The target is a RidA family protein: MSGVRQISSGSSFEALAGYSRAVVDGDWIHVSGTTGFDYLDMSIVDDAVQQTHQCFSNISAALAQADASLDDVVRVRYLLSDASLFAQVAPIFGHYFARARPAATAMVVGLIDPRMKIEIEVTARRGASSGA

The starting binder is a nanobody, numbered sequentially along its chain: QVQLVESGGGLVQAGGSLRLSCAASGSITDDDYVGWYRQAPGKQRELVAAIFGDDTTQYADSVKGRFTISRDNAKNTVYLQMNSLKPGDTAVYYCNLEKKERGRYYGYWGQGTQVTVSS

This is the structural model for those sequences.
Amino acid sequence: MSGVRQISSGSSFEALAGYSRAVVDGDWIHVSGTTGFDYLDMSIVDDAVQQTHQCFSNISAALAQADASLDDVVRVRYLLSDASLFAQVAPIFGHYFARARPAATAMVVGLIDPRMKIEIEVTARRGASSGA
Amino acid sequence: QVQLVESGGGLVQAGGSLRLSCAASGSITDDDYVGWYRQAPGKQRELVAAIFGDDTTQYADSVKGRFTISRDNAKNTVYLQMNSLKPGDTAVYYCNLEKKERGRYYGYWGQGTQVTVSS
């Protein structure tokens, strides 16, 4: 019998704020809101397209620790700092989710760090990509 | 690790053309995203053109109709054809590859090639 498993990025903020990079509950993987920071050095570039690529790199790394990939994503939420960013970044969403085509929400919200232009939250189900 | 080497930059008069090349040390496949960025002195790096795995392209508004991105996966090379160049196109141009490797995605960058457009 397995309970939930926590996946960590090693960040001290996870301990401080009491959250995990992702939580694995059976075949379900709940990935925390993921930013365009490079978590190795906590740097972030200003460009929204580059931040978006970094979000997906960070998410795919977290999913890989749960033996899953972006193709297993069934739900996504895009949190944008400004509506004008959507036209720039939407084609990138299509690139990464060409196979998975998850249920999606996009919204404009204030983000915790003013340098952040996008934050992405996903839910995946291991094995979703192998179904017909 | 993939290495990217840009070439084809130089000095050109306004209205002229240049073709930039980006040679990758590893394969470029239809799962990959390739972009050209540029950075002028005192400015932030900005996207110029991108080509997606399905050959869909995206261009910055300032270069639409003048620049064309293409790729040759057999040669592991990406090109940026730059026509009708303007002094405002002066920048260091960087190749970016967002590569899928064993289910994960990694970003790679070249060292850049200088493009200078004289008036």

All structures and binding effects described here are computed, not measured.

## Candidate 1: Y105N

Swapping in Y105N is predicted to weaken binding. In the starting design, our first reference, this CDR3 tyrosine rests against target L70 and Y96 while its backbone hydrogen-bonds to S57 and S60. Asparagine instead meets target H53 and Q54 in a different pose, with a backbone hydrogen bond to Q54. The large ring may be what holds the loop in place.

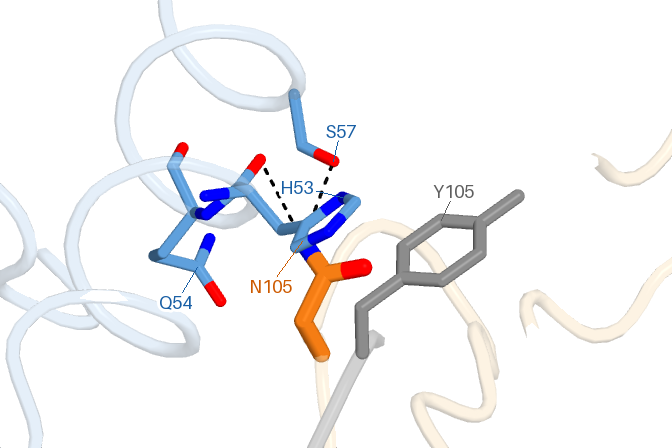
Y105N near target H53, Q54 and S57, with the old binder laid onto the new pose (old side chain gray, new orange, target residues blue). Throughout, dashed lines are the polar contacts of just the one model drawn; the text counts only contacts that most of the models share.

## Candidate 2: V34L and E98Q

As for V34L with E98Q, the modelled binder ends up binding worse. CDR1 position 34 makes no lasting target contact either way, and CDR3 position 98 still touches target H53. Lost charge or altered internal packing could matter, but the contacts do not explain the decline.

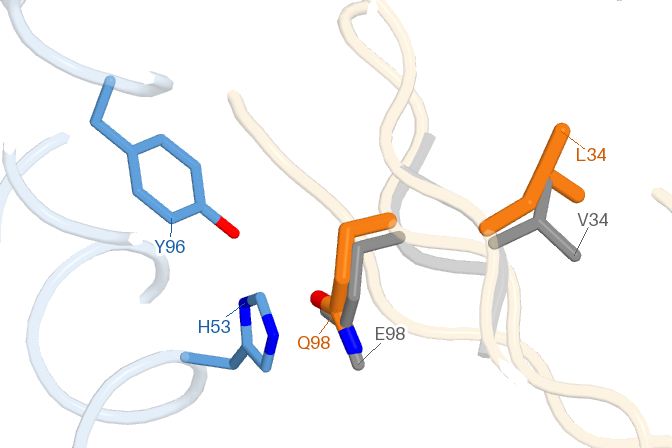
E98Q and V34L, with target H53 and Y96.

## Candidate 3: F52Y and Y105E

The prediction for F52Y with Y105E is a large loss in affinity. CDR2 F52 lies against target P91, I92 and H95, whereas tyrosine keeps only H95. The pose changes, and binder E105 meets target H53, Q54 and S57, leaving L70 and Y96. Both mutations add polarity at largely nonpolar contacts, so either could be responsible.

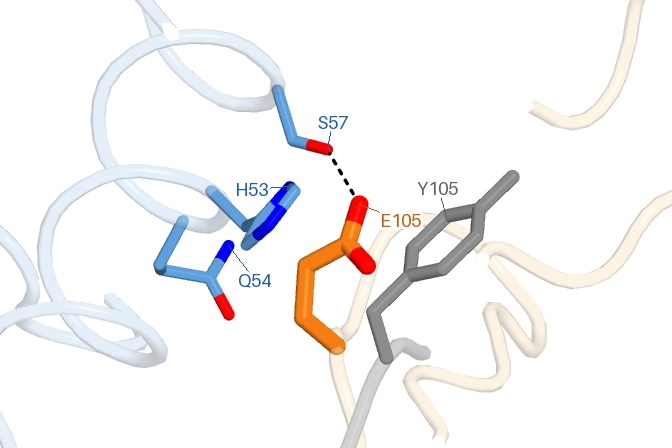
Y105E near target H53, Q54 and S57, with the old binder laid onto the new pose.

## Candidate 4: E98L and K100R

Given E98L and K100R, the binder is expected to bind far worse. In the reference CDR3, E98 touches target H53, and K100 sits near the similarly positive target R99. The variant has no reliable pose, so the loss cannot be traced to either mutation.

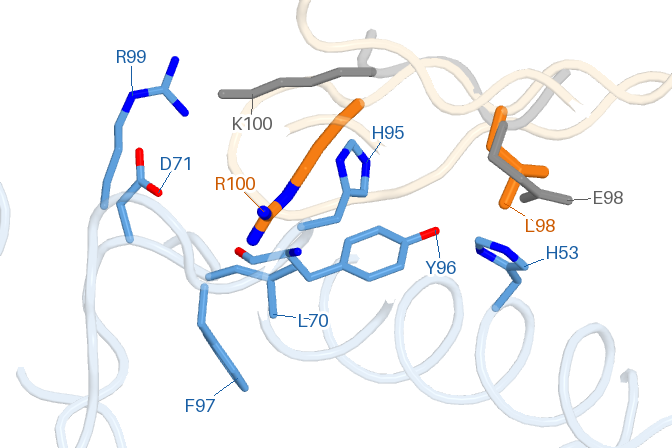
E98L and K100R laid onto the reference pose, near target H53, D71, Y96 and R99.

## Candidate 5: E98R

With E98R applied, predicted binding is greatly reduced. A longer, positive side chain replaces the glutamate beside target H53, and no dependable pose emerges. Arginine may suit this spot in neither shape nor charge.

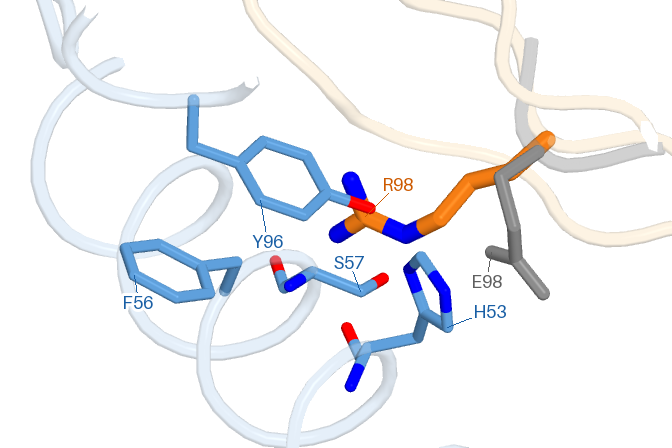
E98R laid onto the reference pose, near target H53, F56, S57 and Y96.

## Candidate 6: Y105S

Swapping in Y105S is predicted to leave a much weaker binder. The pose shifts, and serine touches only target H53, without the backbone bonds to S57 and S60. It is probably too small to replace the ring against target L70 and Y96.

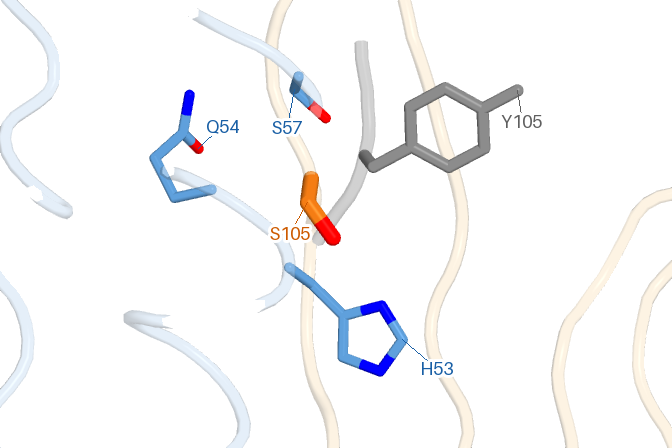
Y105S near target H53, Q54 and S57, with the old binder laid onto the new pose.

## Candidate 7: R104S

As for R104S, computed binding ends up far worse. CDR3 R104 lies across target A61 and A64, suggesting that its hydrocarbon stem is useful there. Serine offers little nonpolar surface, though its own contacts remain uncertain.

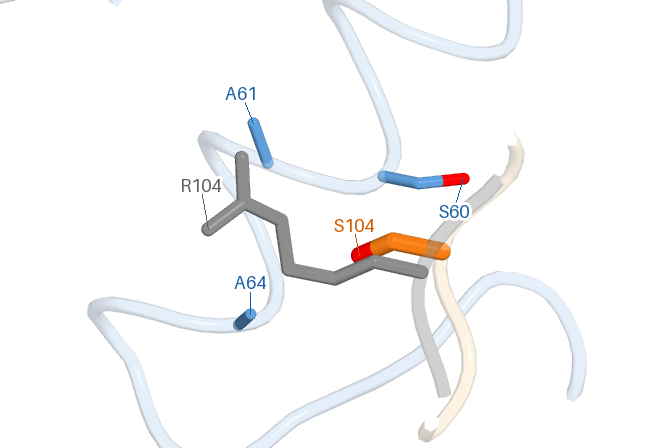
R104S, with target S60, A61 and A64.

## Candidate 8: R104Y

For R104Y, the prediction is a steep drop in affinity. Tyrosine still touches target A61 and A64, but neighboring binder Y105 loses its backbone hydrogen bond to target S60. A bulky, rigid ring may preserve local packing while displacing the loop.

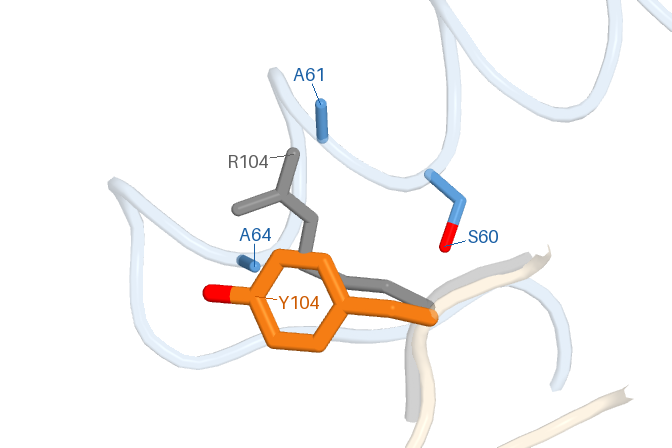
R104Y, with target S60, A61 and A64.

## Candidate 9: K100W

If the binder is given K100W, it is expected to bind much less well. The mutation removes a positive charge near target R99, yet the variant cannot be placed with confidence. Tryptophan's bulk in this charged neighborhood may cost more than relieving repulsion gains.

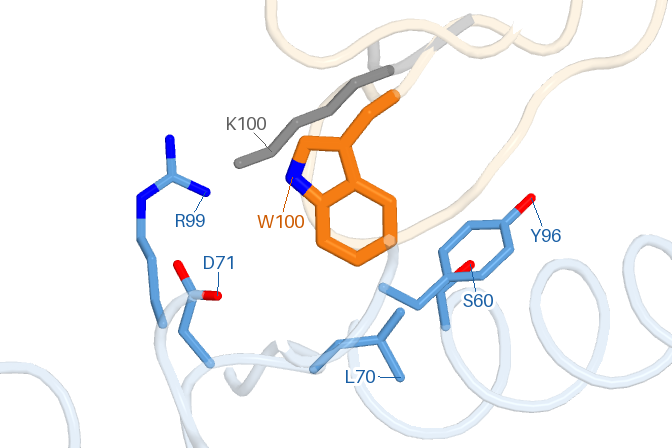
K100W laid onto the reference pose, near target L70, D71 and R99.

## Candidate 10: E98D

With E98D applied, modelled binding falls sharply. Aspartate keeps the charge but is one carbon shorter than the glutamate that reaches target H53. No trustworthy pose results, which suggests that negative charge alone is insufficient and reach may matter.

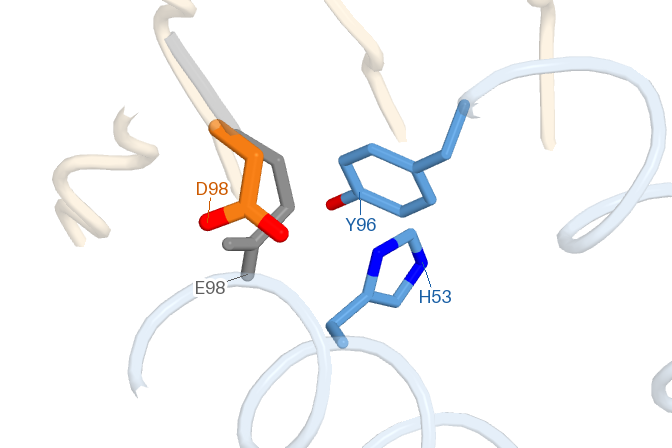
E98D laid onto the reference pose, near target H53 and Y96.

## Candidate 11: Y105Q

Swapping in Y105Q is predicted to weaken binding severely. The variant's pose is unresolved, but a flexible amide seems a poor substitute for an aromatic face against target L70 and Y96.

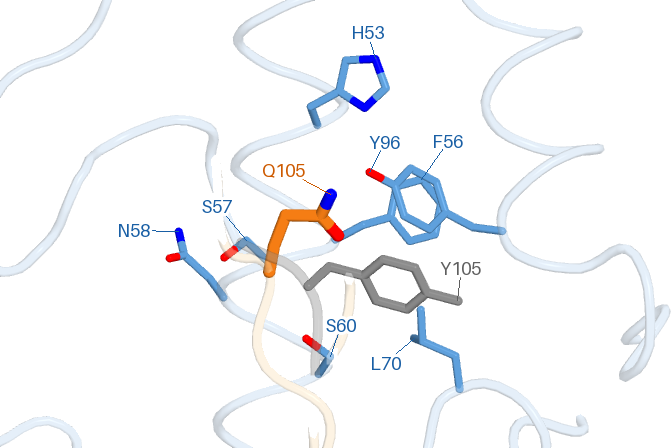
Y105Q laid onto the reference pose, near target S57, S60, L70 and Y96.

## Candidate 12: D32G and Y105D

As for D32G with Y105D, predicted binding ends up far worse. CDR1 D32 only grazes target H95 in the reference, and the variant has no clear pose. Trading binder Y105 for a small acid fits the earlier losses there, although glycine could also loosen CDR1.

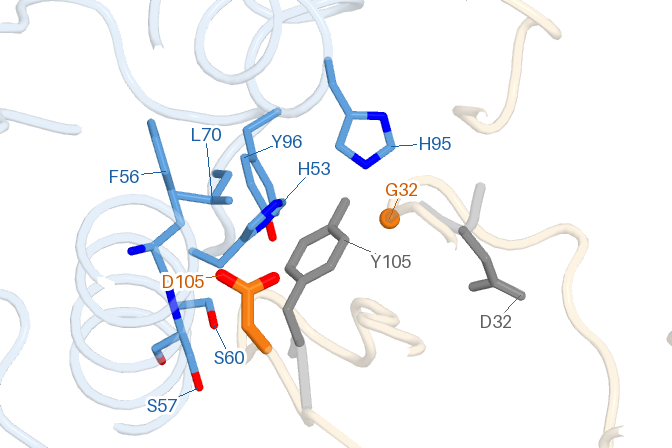
Y105D and D32G laid onto the reference pose, with target S57, L70, H95 and Y96.

## Candidate 13: D32N

The computed verdict on D32N is no real difference in affinity. The faint contact with target H95 disappears and the pose changes, suggesting that this aspartate contributes little. The starting design remains the reference.

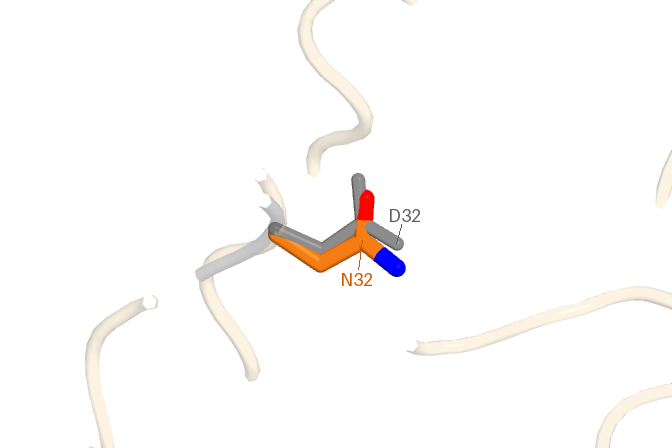
D32N, with the old binder laid onto the new pose and no target residue close enough to draw.

## Candidate 14: D55G and E98Y

Given D55G and E98Y, the binder is expected to bind better. Y98 keeps the contact with target H53 and adds packing and a hydrogen bond to Q50. Binder Y37 and N96 also gain hydrogen bonds to target Q50, whose amide can both donate and accept them.

CDR2 position 55 has no lasting target contact before or after. Tyrosine is thus the more visible explanation, but neither mutation is tested alone. Both enter the new reference.

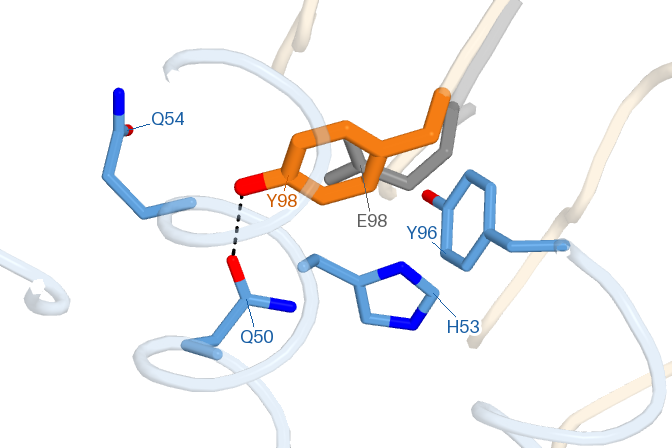
E98Y, with target Q50, H53, Q54 and Y96.

## Candidate 15: K100R

With K100R applied, predicted binding is enhanced. Arginine remains near target R99 but adds a salt bridge to D71, probably because its longer, broader charged end reaches an acid that lysine misses. K100R joins the reference. Its benefit here hints that E98L was the trouble in candidate 4, though the backgrounds differ.

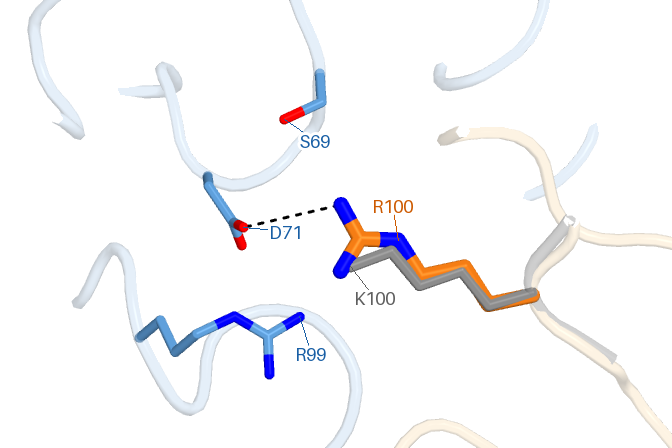
K100R, with target S69, D71 and R99.

## Candidate 16: R104V

Swapping in R104V is predicted to make a stronger binder. Contact moves from target A61 and A64 to S60 and A61. Compact, branched valine plausibly offers this helix more nonpolar surface than serine does, without tyrosine's bulk, although those were tried on the starting design. R104V is carried forward.

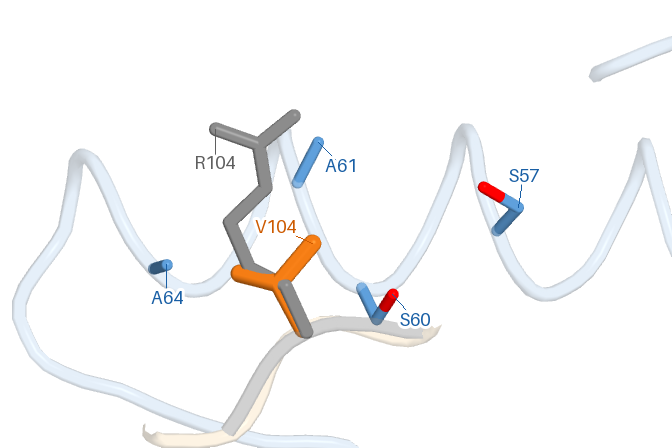
R104V, with target S57, S60, A61 and A64.

## Candidate 17: Y33R and Q58N

As for Y33R with Q58N, modelled binding ends up far worse. In the reference, CDR1 Y33 lies against target H53 and H95, and CDR2 Q58 hydrogen-bonds to the backbone of target Q88. Losing the ring or shortening the amide could each hurt, but there is no reliable pose to distinguish them.

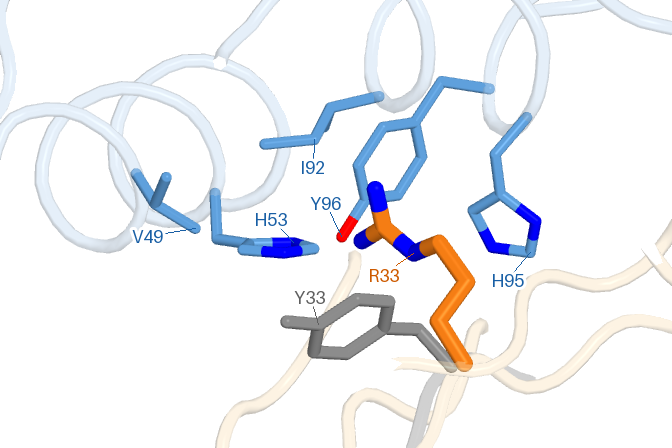
Y33R laid onto the reference pose, near target H53, I92 and H95.

## Candidate 18: F52I

The prediction for F52I is a loss in affinity. Isoleucine keeps target H95 but loses P91 and I92, although binder Y33 picks up the latter. Hydrogen bonds also vanish from binder Y37 and N96 to target Q50, and from the binder's G53 backbone to target H95. Phenylalanine's flat ring may help seat the wider interface, and the reference keeps it.

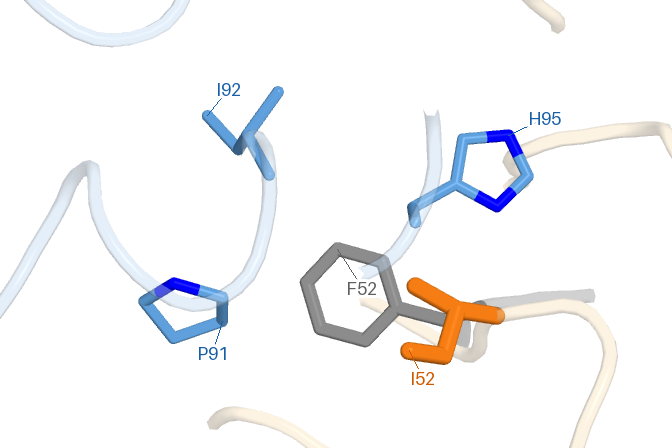
F52I, with target P91, I92 and H95.

## What the target wants

The best design is candidate 16, which carries D55G, E98Y, K100R and R104V and is predicted to bind far better than the start, with a confidently modelled interface: QVQLVESGGGLVQAGGSLRLSCAASGSITDDDYVGWYRQAPGKQRELVAAIFGDGTTQYADSVKGRFTISRDNAKNTVYLQMNSLKPGDTAVYYCNLYKRERGVYYGYWGQGTQVTVSS

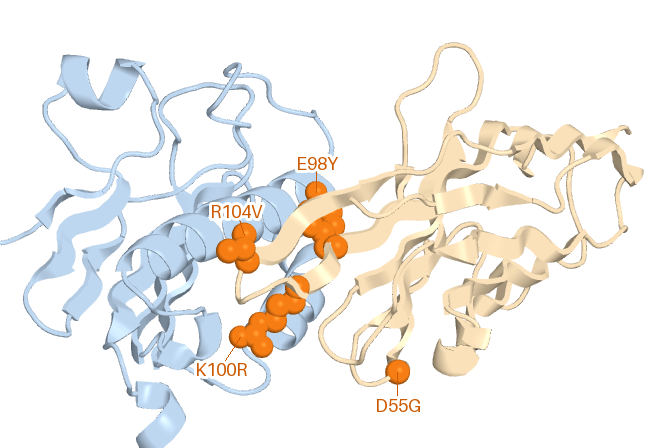
The final complex, with the target pale blue, the binder pale orange and side chains that differ from the start as orange spheres.

The predictions favor aromatic binder residues against this mostly helical site: Y105 on target L70 and Y96, F52 on target P91, I92 and H95, and Y33 on target H53 and H95. They also favor hydrogen bonds to target Q50 from binder Y98, Y37 and N96, bearing in mind that Y98 arrives together with G55.

Around these, they prefer arginine at binder position 100 to reach target D71, and a compact nonpolar residue at binder position 104. The best design also retains the salt bridge from binder D31 to target R99 and the hydrogen bond from binder Q58 to the backbone of target Q88.

In the binder, the predictions argue against nonaromatic polar residues at 105, isoleucine at 52, aspartate or arginine at 98, tryptophan at 100, and serine or tyrosine at 104.